# Design review: a minibinder against a HigA family antidote protein

The target was a bacterial HigA family addiction module antidote protein, the antitoxin of a toxin-antitoxin pair.

Target sequence: MKDLQDMVHGRKTRPAHPGEVISDILEDLEMTQTNFAEILGVSRRTVNEIIQGRRPVTVDMAIRIGKALGNGPQLWLNLQQKVDIWDAIQAHEEDYSKVTTIAS

The starting design was a 92-residue minibinder: SSEVRRIALQLYELLKRKGAEKVSLSDIAPIVKDRAARQGVTPEQFYFGMRIMLHRLRKAKTLEEVVRTFRRFLRLLRELGDAEESEEDEEQ

Co-folded model of the target and the binder:
């Protein structure tokens, strides 16, 4: 049976939001949020909200970011999914615990 | 840590020997790959992290700047891989 804790790999703390990773990369590239937004073709507010963790990285944004940074969309989607799974489990652990594993 | 500073010193000596503009990913990969492997990243993530690191590494002027750059590289790789390191003293 797959335990909820296994789904978060035994973590005790929230995984990093993709925005934290993007912020670190922009710092290393010495690139402003405004310049990055121009490259992505989105508003500066959109970039800022992602970096602050207030806006998820959607498929559209993952494609834009992946093209701009040259690493494709999958990394960004994976990071967003990890935090989404963590957040869902923290918020609804009791409900999910009632779901039984078939054939166990 | 002393391991991080030792690897950073190797990067620093490479920069001094070849010149920052001539250092390539193939030069830095063998220096960093064994330590980077502990972050649990795929080869694709490893090379992506090195591309980001190289940009700042070429601008580093002091050993301290190289140490900071390498620490930021390891942090990036940890964020890209599974969260294996706990901030608390329990857990695995």

The site centred on the target's helical stretch from E20 to L29, where acidic D24, E27 and D28 lay among hydrophobic V21, I25 and L29. It also took in neighbouring loop residues, including R11, A16 and E30, and a mostly helical region from L69 to K82. The binder faced this surface with its third and fourth helices.

No design was made or tested; all structures and outcomes were computed. Each variant was built on and compared with the current lead, the best design up to that point.

## 1. I52E

I52E was likely a major setback. In the starting design, I52 on the binder's third helix rested against target I25, D28 and L29. With glutamate there, the binder could not be placed reliably, so no new contacts could be read. A negative charge was presumably ill suited to a hydrophobic patch bordered by acidic D28.

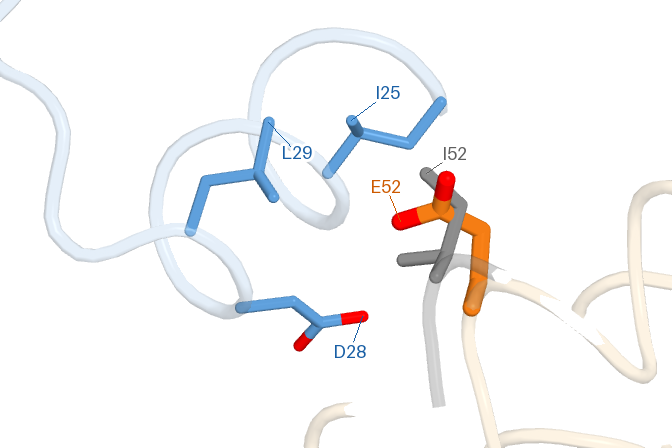
I52E, with the old side chain in gray, the new one in orange, and target I25, D28 and L29 in blue. The close-ups each come from a single predicted structure, whose polar contacts are dashed; the discussion ignores those that don't recur across predictions.

## 2. R68Y

For the binder carrying R68Y, predicted association with the target was favored over the starting design. R68, on the fourth helix, had no stable target contact, and the tyrosine only grazed target E27. Nearby, binder R72 gained packing against target D28. The ring may have helped position that neighbour, though such modest changes did not fully explain the gain. This variant became the current lead.

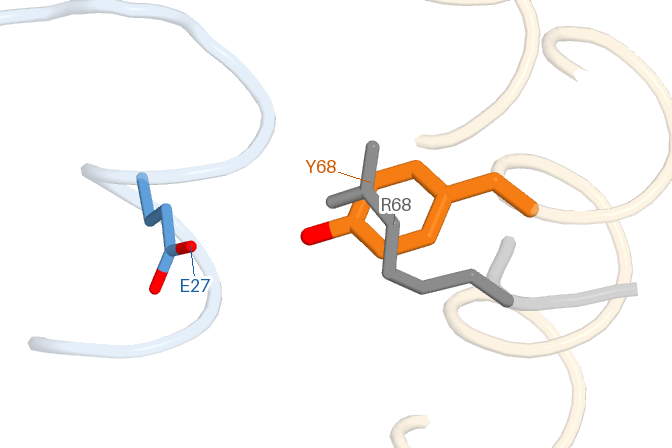
R68Y beside target E27.

## 3. Q92H

Judged against the current lead, Q92H conferred essentially no change in predicted binding. Neither glutamine nor histidine made a lasting target contact from the tip of the binder's C-terminal tail, which probably explained the indifference. Q92 was retained.

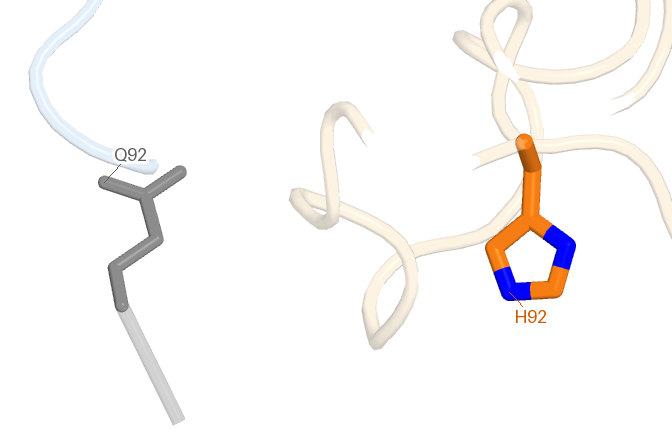
Q92H, with the old binder overlaid on the new pose and no target residue near enough to draw.

## 4. E79K

Our model estimated that E79K greatly boosted binding. On the binder's fourth helix, E79 had leaned on target V21 while holding its negative charge close to target D24. Lysine kept the V21 contact, reached target A16 and formed a salt bridge with D24. Turning repulsion into attraction was the likeliest source of the gain.

Elsewhere, binder R72 gave up its own bridge to D24, binder I52 settled against target I25, and the backbone of binder E84 hydrogen-bonded to target K82. E79K joined R68Y in the current lead.

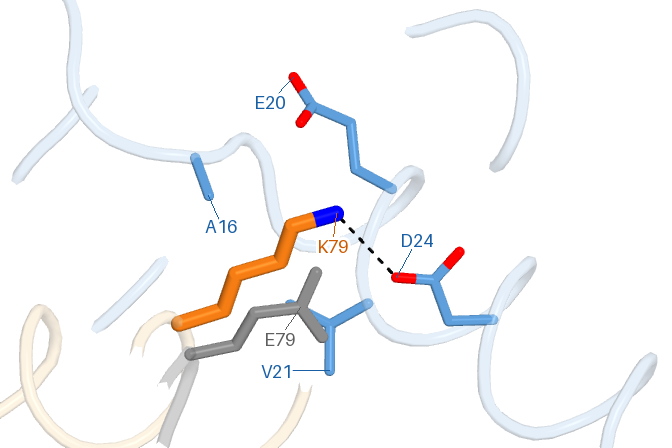
E79K among target A16, E20, V21 and D24.

## 5. R72H

The predicted effect of R72H was to leave binding about as it was. From the fourth helix, arginine had formed salt bridges with target E27 and D28 and a hydrogen bond to the backbone of D24. Histidine instead lay against D24 and E27 and hydrogen-bonded to E27 and D28. Binder Y68 gained a hydrogen bond to target E27, while binder R75 lost its bridge to target D24. The new polar contacts apparently offset those lost, and R72 stayed.

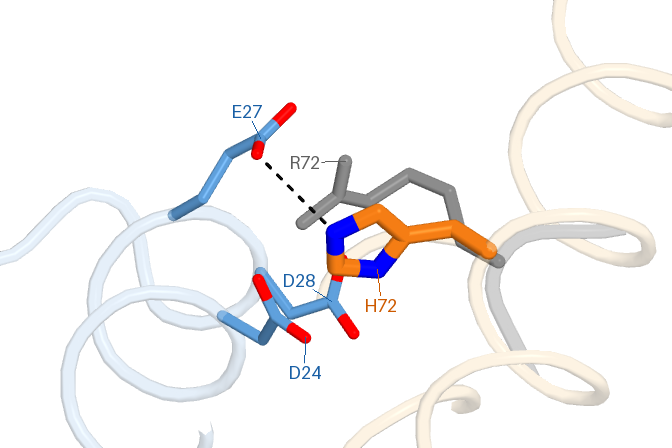
R72H with target D24, E27 and D28.

## 6. L76I

L76I was likely a step backward. Leucine on the binder's fourth helix had packed against target I25, whereas isoleucine met target D24 instead. Isoleucine branches closer to the backbone, and that shape may have cost it the hydrophobic partner. A restored salt bridge between binder R72 and target D24 did not appear to compensate, and L76 was kept.

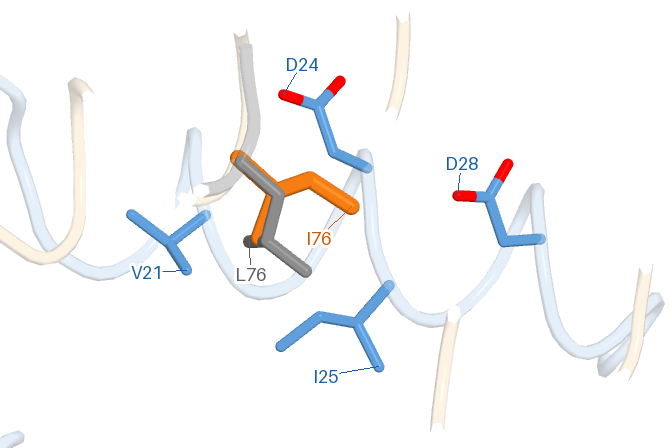
L76I with target V21, D24, I25 and D28.

## 7. R56K

With R56K, modelled association was disfavored relative to the current lead. Arginine on the third helix had made a salt bridge with target D28 and a hydrogen bond to the backbone of target E27. Lysine merely rested against D28, and binder I52 lost contact with target I25. Positive charge alone seemed insufficient without the reach and hydrogen-bonding geometry of arginine. The replacement was dropped.

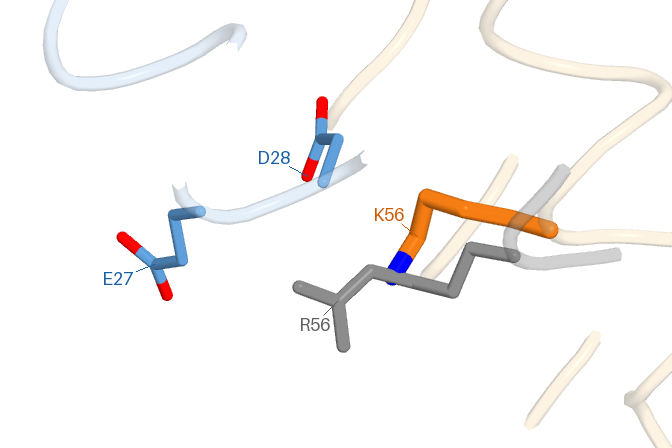
R56K next to target E27 and D28.

## 8. E84D

Compared with the current lead, E84D brought no appreciable change in computed binding. In the binder's tail, E84 had bonded through its backbone to target K82; aspartate hydrogen-bonded to target T13 and the backbone of target K12. Binder D82 switched its salt bridge from target R11 to target K82. The region seemed able to adopt different arrangements of similar worth, and E84 remained.

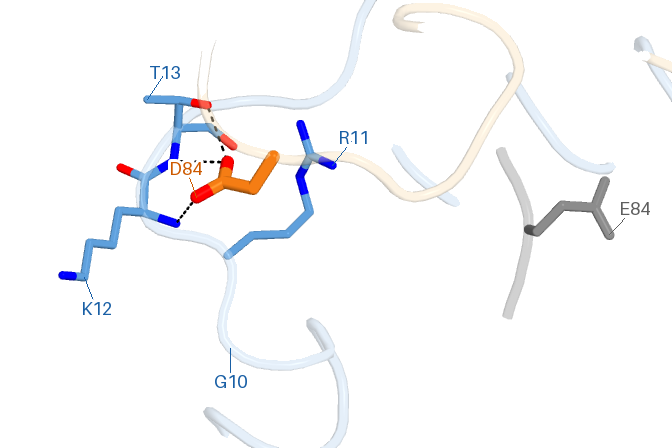
E84D near target G10, R11, K12 and T13, with the old binder overlaid on the new pose.

## 9. A83L

Our model estimated that A83L made little difference to binding. Alanine at the end of the fourth helix had sat against target L79, while leucine only brushed target R11. Binder D82 and E84 picked up contacts with R11 as the E84 backbone lost its bond to target K82. The added bulk appeared to redistribute contacts without benefit, so it was not carried forward.

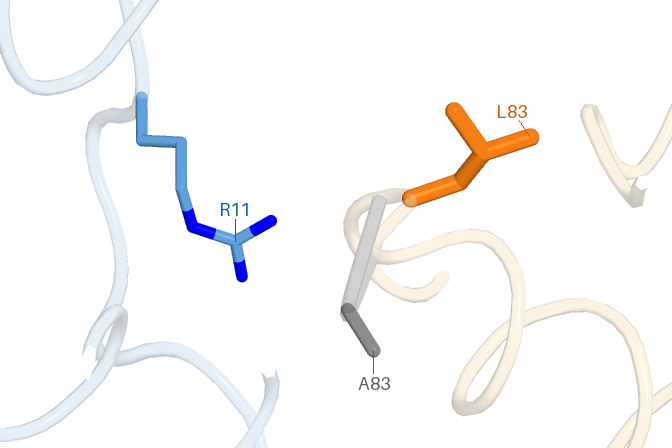
A83L near target R11, with the old binder superimposed on the new pose.

## 10. K59I

What K59I did to predicted binding was weaken it. K59 on the third helix had formed a salt bridge with target E30, which isoleucine scarcely reached and could not pair with by charge. The bridge from binder R56 to target D28 also disappeared, as did the packing of binder I52 on target I25. The lysine, which was kept, may therefore have helped seat this stretch of helix.

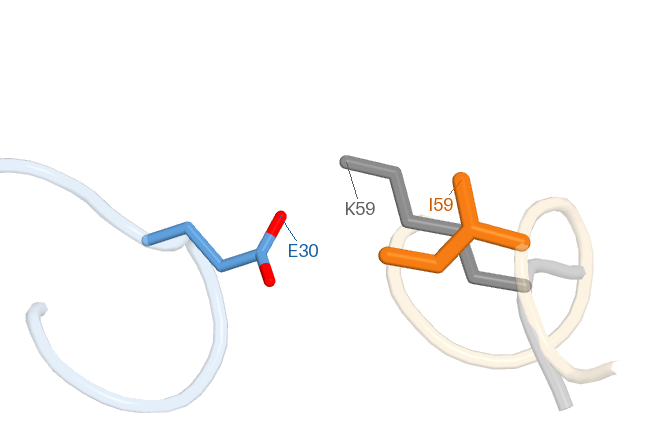
K59I beside target E30.

## 11. A83F

A83F was likely a wash. Phenylalanine gave up alanine's contact with target L79 and found no consistent partner. Binder F48 gained packing on target W76, and binder D82 traded target R11 for target K82. As with leucine, a larger hydrophobic side chain seemed to find no pocket here, and A83 stayed.

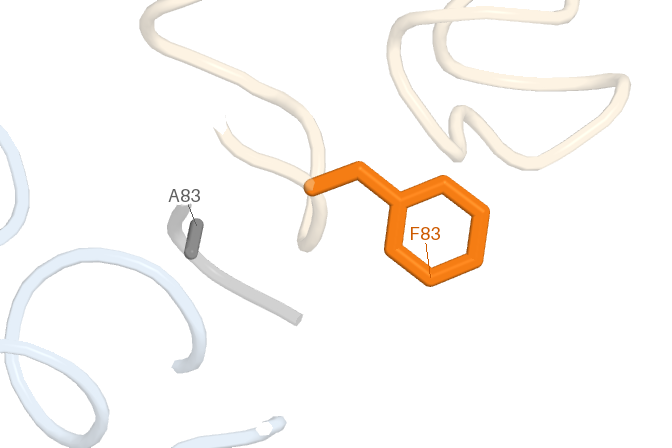
A83F, with the old binder overlaid on the new pose and no target residue close enough to show.

## 12. K79I

For the binder carrying K79I, predicted association was less favorable than for the current lead. Isoleucine kept the contact with target V21 and added target L79, but lost lysine's packing on target A16 and its salt bridge with target D24. Together with the glutamate comparison, this suggested that the position benefited from a positive charge, beyond simply being rid of a negative one. K79 was retained.

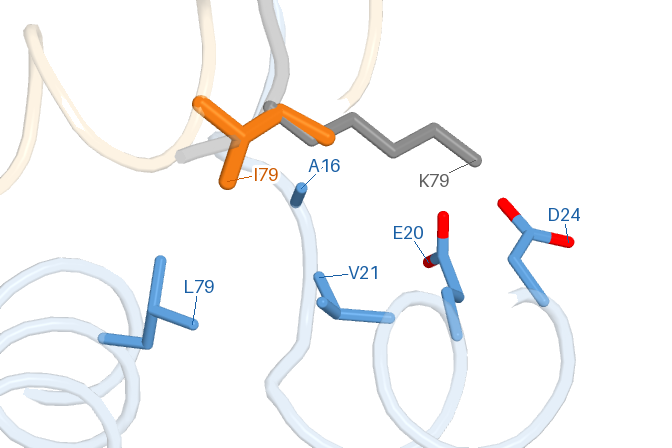
K79I among target A16, E20, V21, D24 and L79.

## 13. L80M

Judged against the current lead, L80M conferred improved binding in the prediction. Both side chains reached target L75 from the fourth helix, so the contact changes lay elsewhere: binder F48 now met target W76, and binder A83 met target N78. The flexible, unbranched methionine may have let the surrounding surfaces fit more closely. The W76 contact was an incomplete explanation, having also appeared with A83F to no net benefit. L80M joined R68Y and E79K in the current lead.

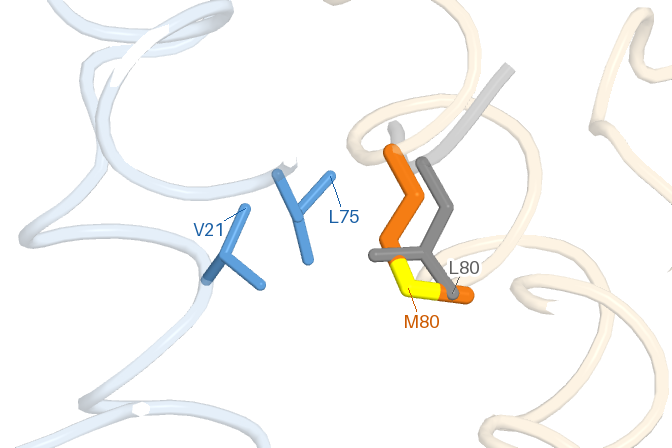
L80M with target V21 and L75.

## 14. H55L

Our model estimated that H55L sharply diminished binding. In the current lead, H55 on the third helix lay against target L29 and hydrogen-bonded to the backbone of target D28. Leucine could not make that bond and kept only a glancing contact with L29. Binder F48 also lost target W76, and binder I52 lost target I25. Histidine's flat ring and hydrogen-bond donor probably served together as an anchor, and it was kept.

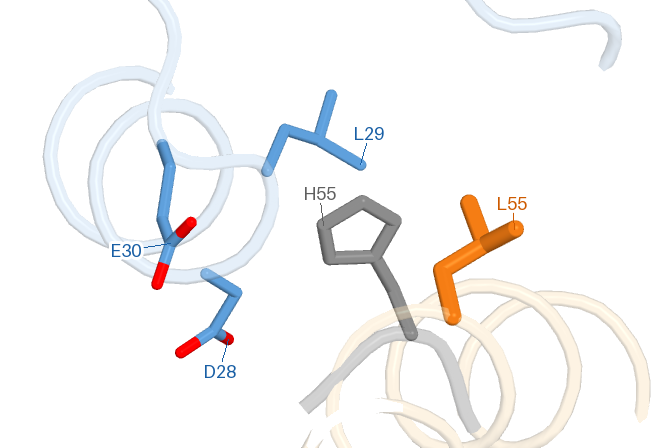
H55L with target D28, L29 and E30.

## 15. E84V

The computed effect of E84V was to leave binding roughly unchanged. In the current lead, this tail glutamate only skimmed target N78 and K82. Valine hydrogen-bonded to K82 through its backbone, and the backbone of binder A83 bonded to N78. Such bonds need no particular side chain, consistent with the earlier tolerance of aspartate. The replacement was not adopted.

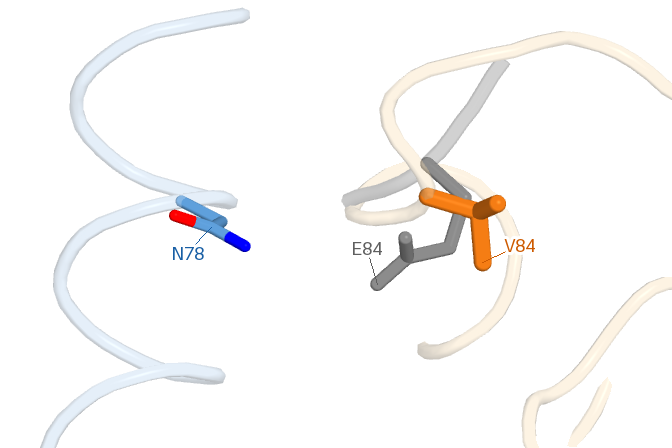
E84V beside target N78.

## 16. R56N

R56N was likely a setback. The shorter, neutral asparagine exchanged arginine's salt bridge with target D28 for a hydrogen bond to that residue's backbone. Packing of binder F48 on target W76 and of binder I52 on target I25 was lost as well. Lysine and asparagine had both forfeited the bridge and fared worse, suggesting that it mattered at this position. R56 remained.

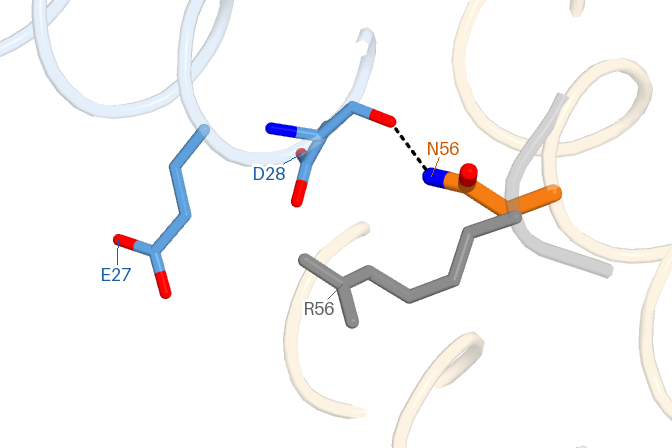
R56N next to target E27 and D28.

## The final design and the target's preferences

The best design carried R68Y, E79K and L80M, all on the fourth helix. It was predicted to bind far better than the starting design, with a confidently modelled interface.

Final sequence: SSEVRRIALQLYELLKRKGAEKVSLSDIAPIVKDRAARQGVTPEQFYFGMRIMLHRLRKAKTLEEVVYTFRRFLRLLRKMGDAEESEEDEEQ

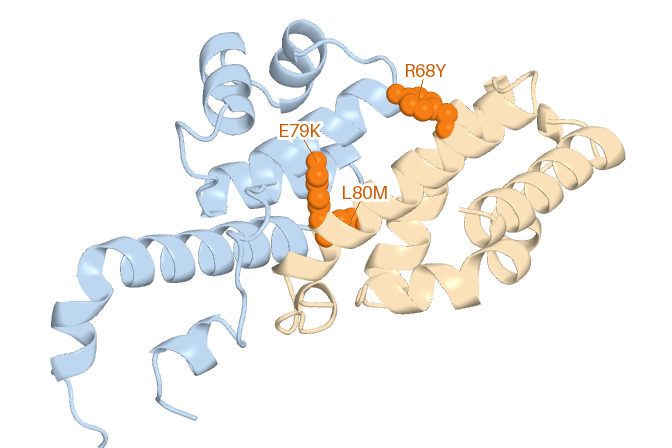
The final complex, with the target in pale blue, the binder in pale orange, and the changed side chains Y68, K79 and M80 as orange spheres.

The predictions favored a hydrophobic centre bordered by positive charge. Binder F48, I52 and L76 converged on target I25, while M80 covered target L75. Shape mattered, with leucine preferred to isoleucine at binder position 76 and methionine to leucine at 80. Binder H55 and R51 hydrogen-bonded to the target backbone, although R51, like F48, was never varied.

Along the target's acidic surface, the predictions favored binder R56 for target D28, K59 for target E30 and K79 for target D24. Binder position 72 accepted either arginine or histidine, both of which made polar contacts, and tyrosine was preferred to arginine at peripheral position 68. Replacements at binder positions 83, 84 and 92 offered little.

The choices most disfavored were acidic side chains at binder positions 52 and 79, and leucine in place of the hydrogen-bonding H55. The predictions also argued against giving up the salt bridges from 56, 59 or 79, even through a change as conservative as arginine to lysine.